Changing a nanobody against an archaeal DUF1858 domain-containing protein

The target is a DUF1858 domain-containing protein from Archaea, with this sequence: MKTKKRALKQLVTKNMKIMEVIERFPEVAPILMSYGLHCVGCYVSDIETIGQGAMNHGIDEETIDMMIKDANQIVLEGIKESDIDNRAN

Our starting nanobody, numbered sequentially along its chain, is: QVQLQESGGGLVQAGGSLKLSCTASGLTSSLYHMGWFRQIARKKREFVASIFIKIGYTNYLDSVKGRFIISRDDAKNTLYLQMNSLKPEDTAVYYCAAADRPINPANSEQYDYWGQGTQVTVSS

Every structure and every effect on binding described here is predicted by computation, not measured.

We begin with Asn59→Arg, in the binder's CDR2. Asn59 rests against the target's Met66 and hydrogen-bonds to its Asp70. The variant ranks lower than the start, which remains the running best. Arginine might seem a natural partner for aspartate, but the complex cannot be modelled with confidence, so we have no contacts to explain the result.

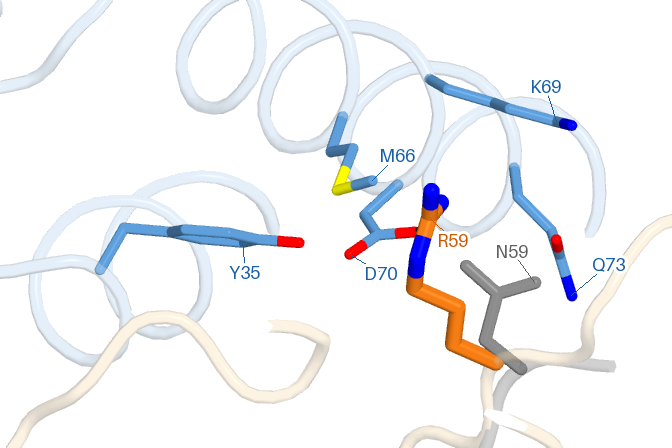
Asn59→Arg, with the old side chain in gray, the new one in orange, and target residues including Met66 and Asp70 in blue. Here and below, any dashes link polar atoms that lie close in one sampled model; only those that persist from model to model count as bonds in the text.

Now take Pro102→Thr/Ile103→Trp, in CDR3. Pro102 lies against the target's Tyr35 and Gly36, while Ile103 only grazes Tyr35. This pair is computed to be strongly unfavorable, and no reliable binding arrangement emerges. Losing proline may loosen the loop, or tryptophan may be too bulky; we cannot separate the two.

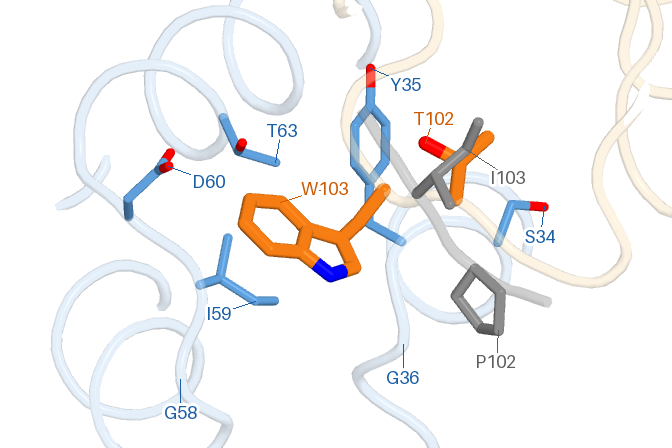
Pro102→Thr/Ile103→Trp laid onto the earlier design's pose, near target Ser34, Tyr35 and Gly36.

Back in CDR2, Phe52→Met replaces a ring that sits against the target's Ile31, Ser34 and Tyr35. The variant ranks about level with the running best and is not kept. Met52 still reaches Ser34 and Tyr35 but loses Ile31, and the binder's Tyr32 now settles against target His38. A flexible hydrophobic side chain can apparently do much of the ring's job, perhaps helped by that added contact.

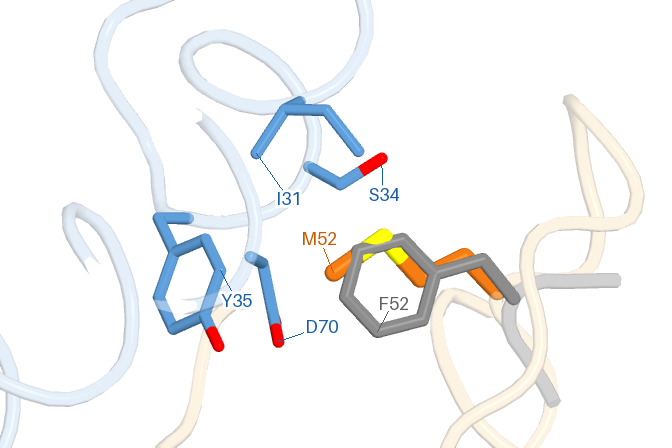
Phe52→Met beside target Ile31, Ser34 and Tyr35.

His33→Leu/Asn59→Val makes two polar positions hydrophobic. His33, in CDR1, brushes target Ser34, and Asn59 meets target Met66 and Asp70. The result ranks far lower, and its placement on the target is uncertain. Valine's side chain cannot hydrogen-bond to Asp70, which is one plausible cost, though the leucine may also contribute.

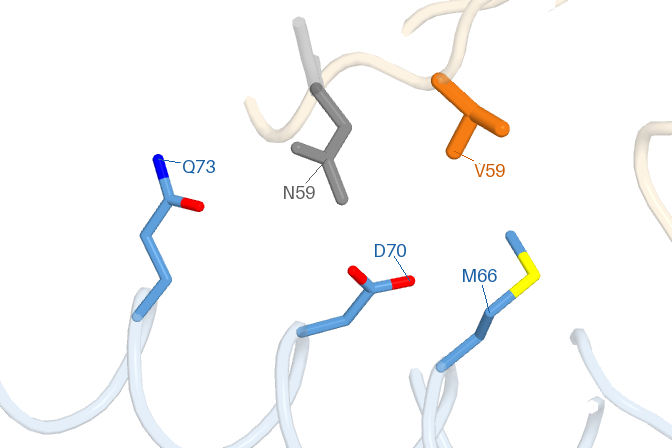
The Asn59→Val change, with target Met66, Asp70 and Gln73.

Consider Phe52→Glu/Ile55→Leu, both in CDR2. Phe52 covers the target's Ile31, Ser34 and Tyr35, and Ile55 leans on its Pro30. Together the changes are computed to be very unfavorable, leaving no dependable model of the complex. Burying a carboxylate on a largely nonpolar patch is probably expensive, but leucine's different branching could matter too.

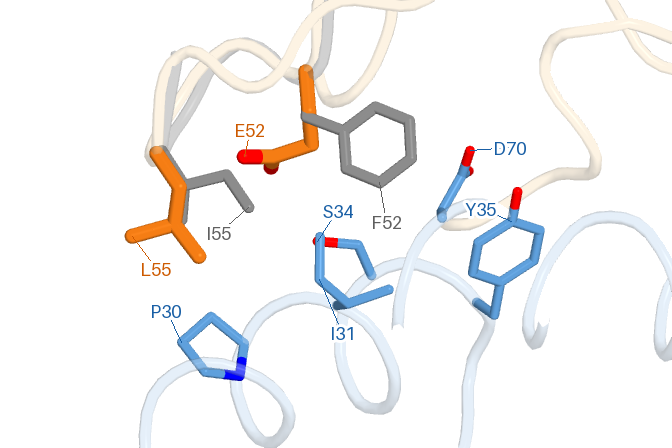
Phe52→Glu/Ile55→Leu laid onto the earlier design's pose, with target Pro30, Ile31, Ser34 and Tyr35.

Tyr57→Phe removes just a hydroxyl from CDR2. The tyrosine lies against the target's Ile31, Asp70, Gln73 and Ile74, and hydrogen-bonds to Gln73 and to both the side chain and backbone of Asp70. This variant ranks higher and becomes the running best, so Phe57 is carried forward. The ring keeps the same neighbors without those hydrogen bonds. A hydroxyl must shed water to enter an interface, and a likely reading is that its bonds here do not repay that cost.

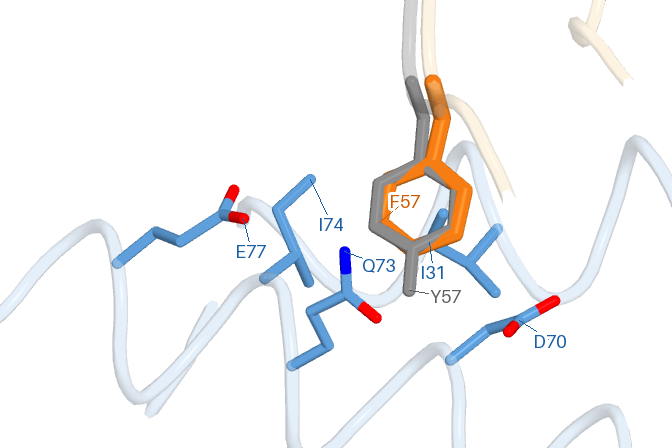
Tyr57→Phe among target Ile31, Asp70, Gln73 and Ile74.

With Phe57 in place, we return to Asn59→Arg. The asparagine still touches target Met66 and hydrogen-bonds to Asp70. The change is computed to be unfavorable and is dropped. This time we can see Arg59 lying along Met66 and Asp70 and forming a salt bridge with the latter. That bridge may not offset the cost of ordering and desolvating a long, charged side chain in this setting.

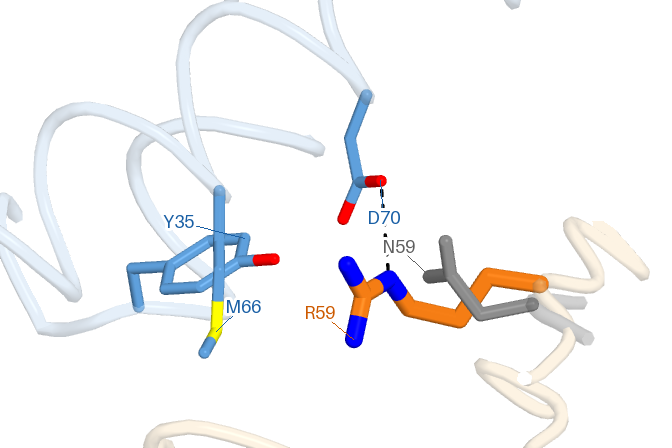
Asn59→Arg near target Tyr35, Met66 and Asp70.

Asn59→Arg/Ser108→Pro combines that replacement, beside target Met66 and Asp70, with a change at a CDR3 serine that has no lasting contact with the target. The pair ranks lower than the running best. Arg59 forms its salt bridge to Asp70 but no longer rests on Met66, and Pro108 stays off the interface. The proline evidently does not turn the arginine into an advantage.

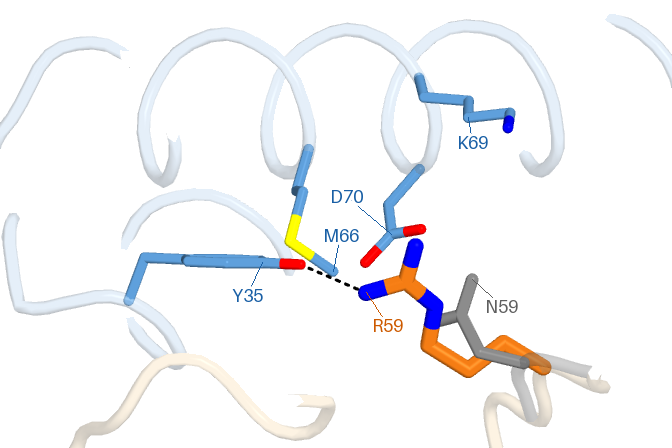
The Asn59→Arg change, with target Met66, Lys69 and Asp70.

Next comes Tyr32→Arg/Ile55→Met. Tyr32, in CDR1, has only glancing contact with the target's Ser34 and His38, and Ile55 sits on its Pro30. The variant ranks much lower, with no trustworthy position on the target. The new charge may be poorly accommodated, or methionine may fit Pro30 less snugly than isoleucine does.

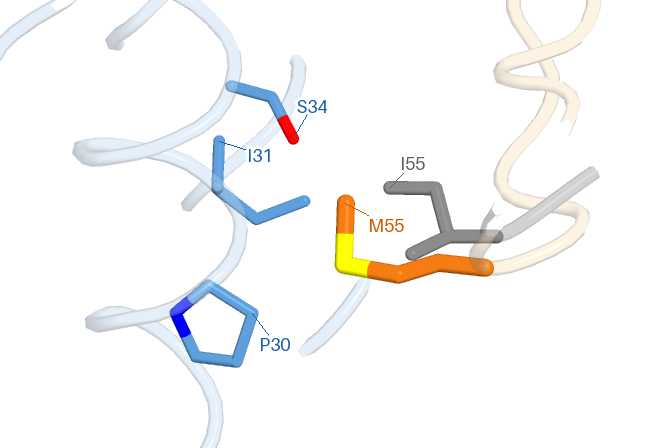
The Ile55→Met change, with target Pro30, Ile31 and Ser34.

In Phe57→Leu/Ile103→Arg, the binder exchanges the ring that meets target Ile31, Asp70, Gln73 and Ile74, along with the isoleucine that skims target Tyr35. The computed effect is strongly unfavorable, and the model of the complex is too uncertain to read. Either the smaller side chain at 57 or the added charge in CDR3 could be responsible.

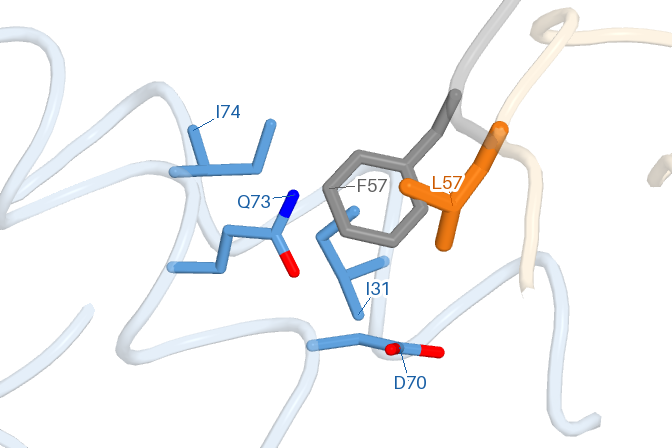
The Phe57→Leu change, with target Ile31, Asp70, Gln73 and Ile74.

Pro102→Trp alters only the CDR3 proline that fits against the target's Tyr35 and Gly36. It ranks far below the running best and yields no convincing complex. Glycine lets a partner approach the backbone closely, which probably suits a compact residue, and proline may also hold the loop in shape. Both ideas agree with the earlier variant containing Thr102.

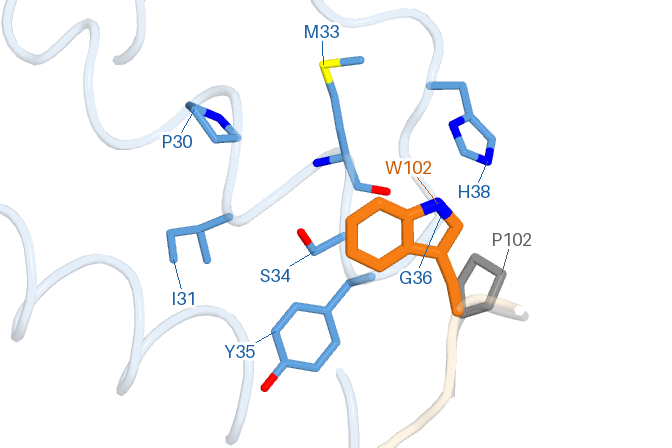
Pro102→Trp laid onto the earlier design's pose, near target Tyr35, Gly36 and His38.

What about Ser108→Pro alone, at the serine with no steady partner on the target? The ranking is essentially unchanged, and the running best keeps its serine. Proline finds no steady partner either, so the loop seems simply to tolerate it. This suggests that the arginine accounts for the lower rank of Asn59→Arg/Ser108→Pro.

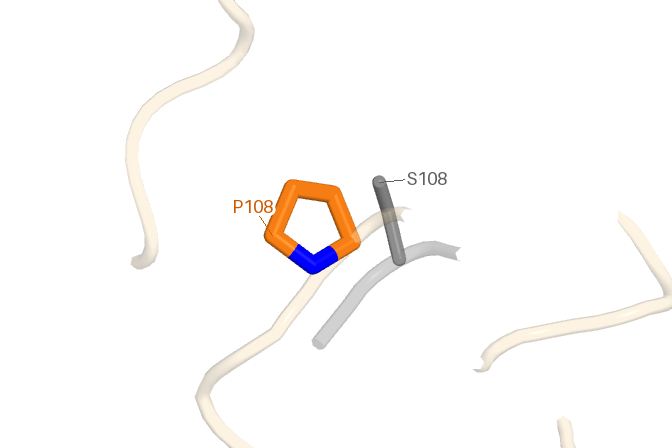
Ser108→Pro, with no target residue close enough to be drawn.

Phe57→Met puts a flexible chain where the ring meets the target's Ile31, Asp70, Gln73 and Ile74. This is computed to be highly unfavorable, and the binder can no longer be placed reliably. Methionine stands in for phenylalanine at position 52, but here hydrophobic character alone appears insufficient.

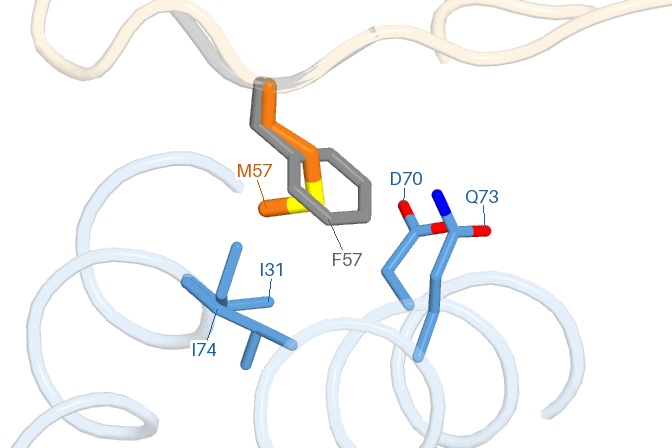
Phe57→Met laid onto the earlier design's pose, with target Ile31, Asp70, Gln73 and Ile74.

Phe57→Leu, now by itself, offers a branched side chain to those same neighbors of the ring. It ranks far lower, again without a credible complex. So leucine is enough for a large loss even without Arg103. Taking tyrosine, phenylalanine, methionine and leucine together, we can infer that this helical surface prefers a broad, flat ring.

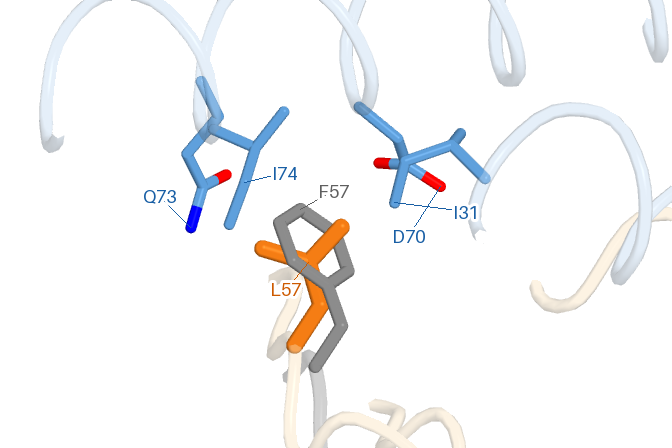
Phe57→Leu beside target Ile31, Asp70, Gln73 and Ile74.

Ile103→Phe/Ala106→Trp enlarges two CDR3 residues. Ile103 is just within reach of target Tyr35, and Ala106 tucks against target Met66. The combination is computed to be very unfavorable, and its binding geometry is unresolved. Tryptophan may not fit where a methyl group already meets the target, although we cannot rule out the phenylalanine.

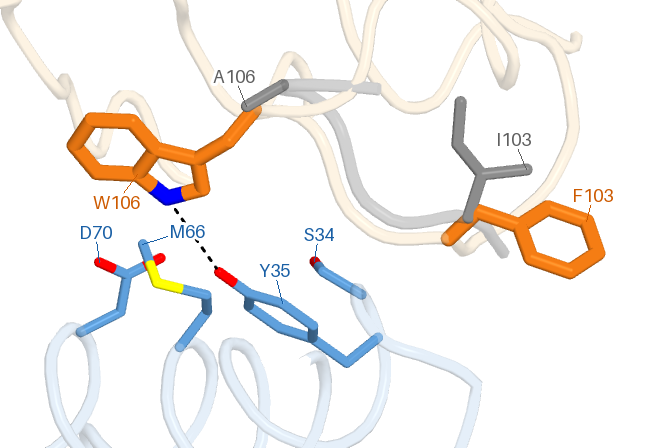
Ile103→Phe/Ala106→Trp near target Ser34, Tyr35, Met66 and Asp70.

Phe52→Thr changes the CDR2 ring that, in the running best, rests on the target's Ser34 and Tyr35. The variant ranks much lower and gives no interface we can trust. Threonine is probably too short and polar to cover this patch. That fits both the tolerance of methionine and the poor showing of the pair containing glutamate.

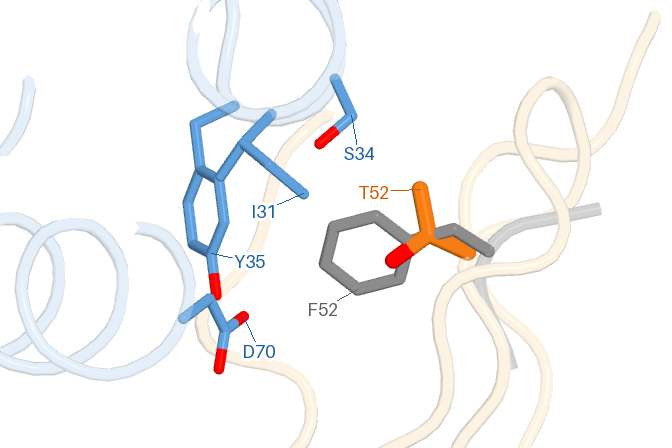
Phe52→Thr with target Ile31, Ser34 and Tyr35.

Now consider His33→Asn/Asn59→Arg. His33 lightly touches target Ser34, while Asn59 contacts target Met66 and hydrogen-bonds to Asp70. This variant ranks far higher and becomes the running best. Asn33 has no persistent target contact, and Arg59 lies against Met66 and Asp70, with a salt bridge to Asp70. Arginine makes those same contacts in the lower-ranking variant that differs only by keeping His33, so Asn33 makes the difference when Arg59 is present. The contacts do not explain why. A smaller, still polar residue might let the loops settle better, but we never see Asn33 alone and cannot say whether it needs the arginine.

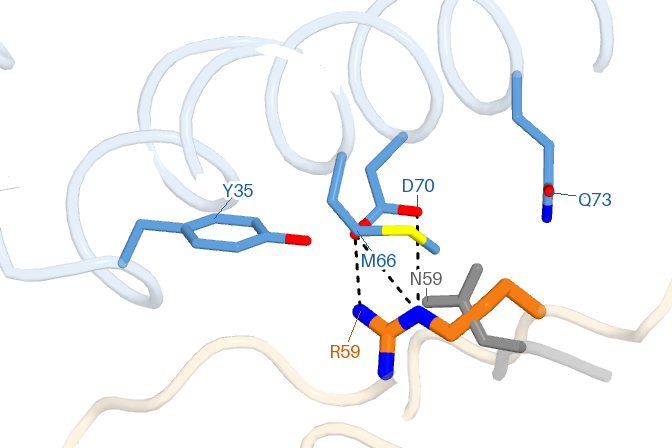
The Asn59→Arg change, with target Tyr35, Met66, Asp70 and Gln73.

The best design overall therefore carries His33→Asn/Tyr57→Phe/Asn59→Arg. It ranks far higher than the start, and its interface is predicted with confidence.

Its sequence is: QVQLQESGGGLVQAGGSLKLSCTASGLTSSLYNMGWFRQIARKKREFVASIFIKIGFTRYLDSVKGRFIISRDDAKNTLYLQMNSLKPEDTAVYYCAAADRPINPANSEQYDYWGQGTQVTVSS

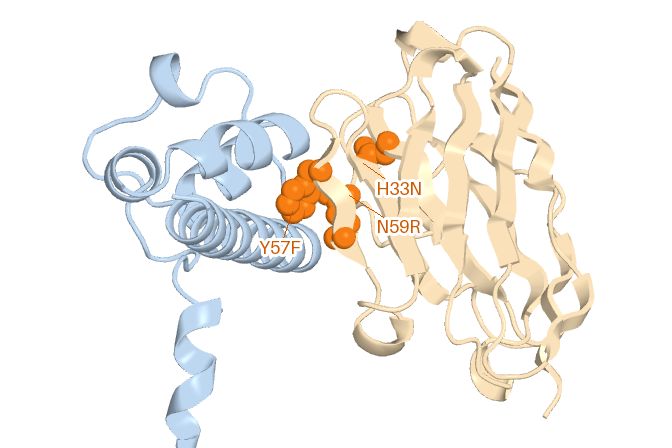
The whole final complex, with the target in pale blue, the binder in pale orange and the side chains that differ from the start as orange spheres.

So what does this target want from a binder? In CDR2, the predictions favor an aromatic ring at position 57 against target Ile31, Asp70, Gln73 and Ile74, with phenylalanine ahead of tyrosine. They favor a sizeable hydrophobic residue at 52, phenylalanine or methionine, over target Ser34 and Tyr35. Arginine at 59, paired with target Asp70, is favored only alongside asparagine at 33 among the variants we have seen. In CDR3, they favor keeping the compact Pro102 against target Tyr35 and Gly36.

Other binder residues complete the modelled interface, though none is changed on its own. Ile55 covers target Pro30, the backbone of Thr58 hydrogen-bonds to target Gln73, and Asn104 hydrogen-bonds to target Thr63. Pro105 meets target Tyr35 and Met66, and Ala106 shares that methionine.

The predictions argue against leucine or methionine at 57, a short polar residue at 52, and tryptophan at 102. More tentatively, because the evidence comes from paired changes, they discourage charge at 32, 52 or 103, extra bulk at 103 or 106, and making 33 and 59 hydrophobic together. Overall they favor side chains that fit the target's shape, and a hydrogen bond or salt bridge alone is no assurance of better predicted binding.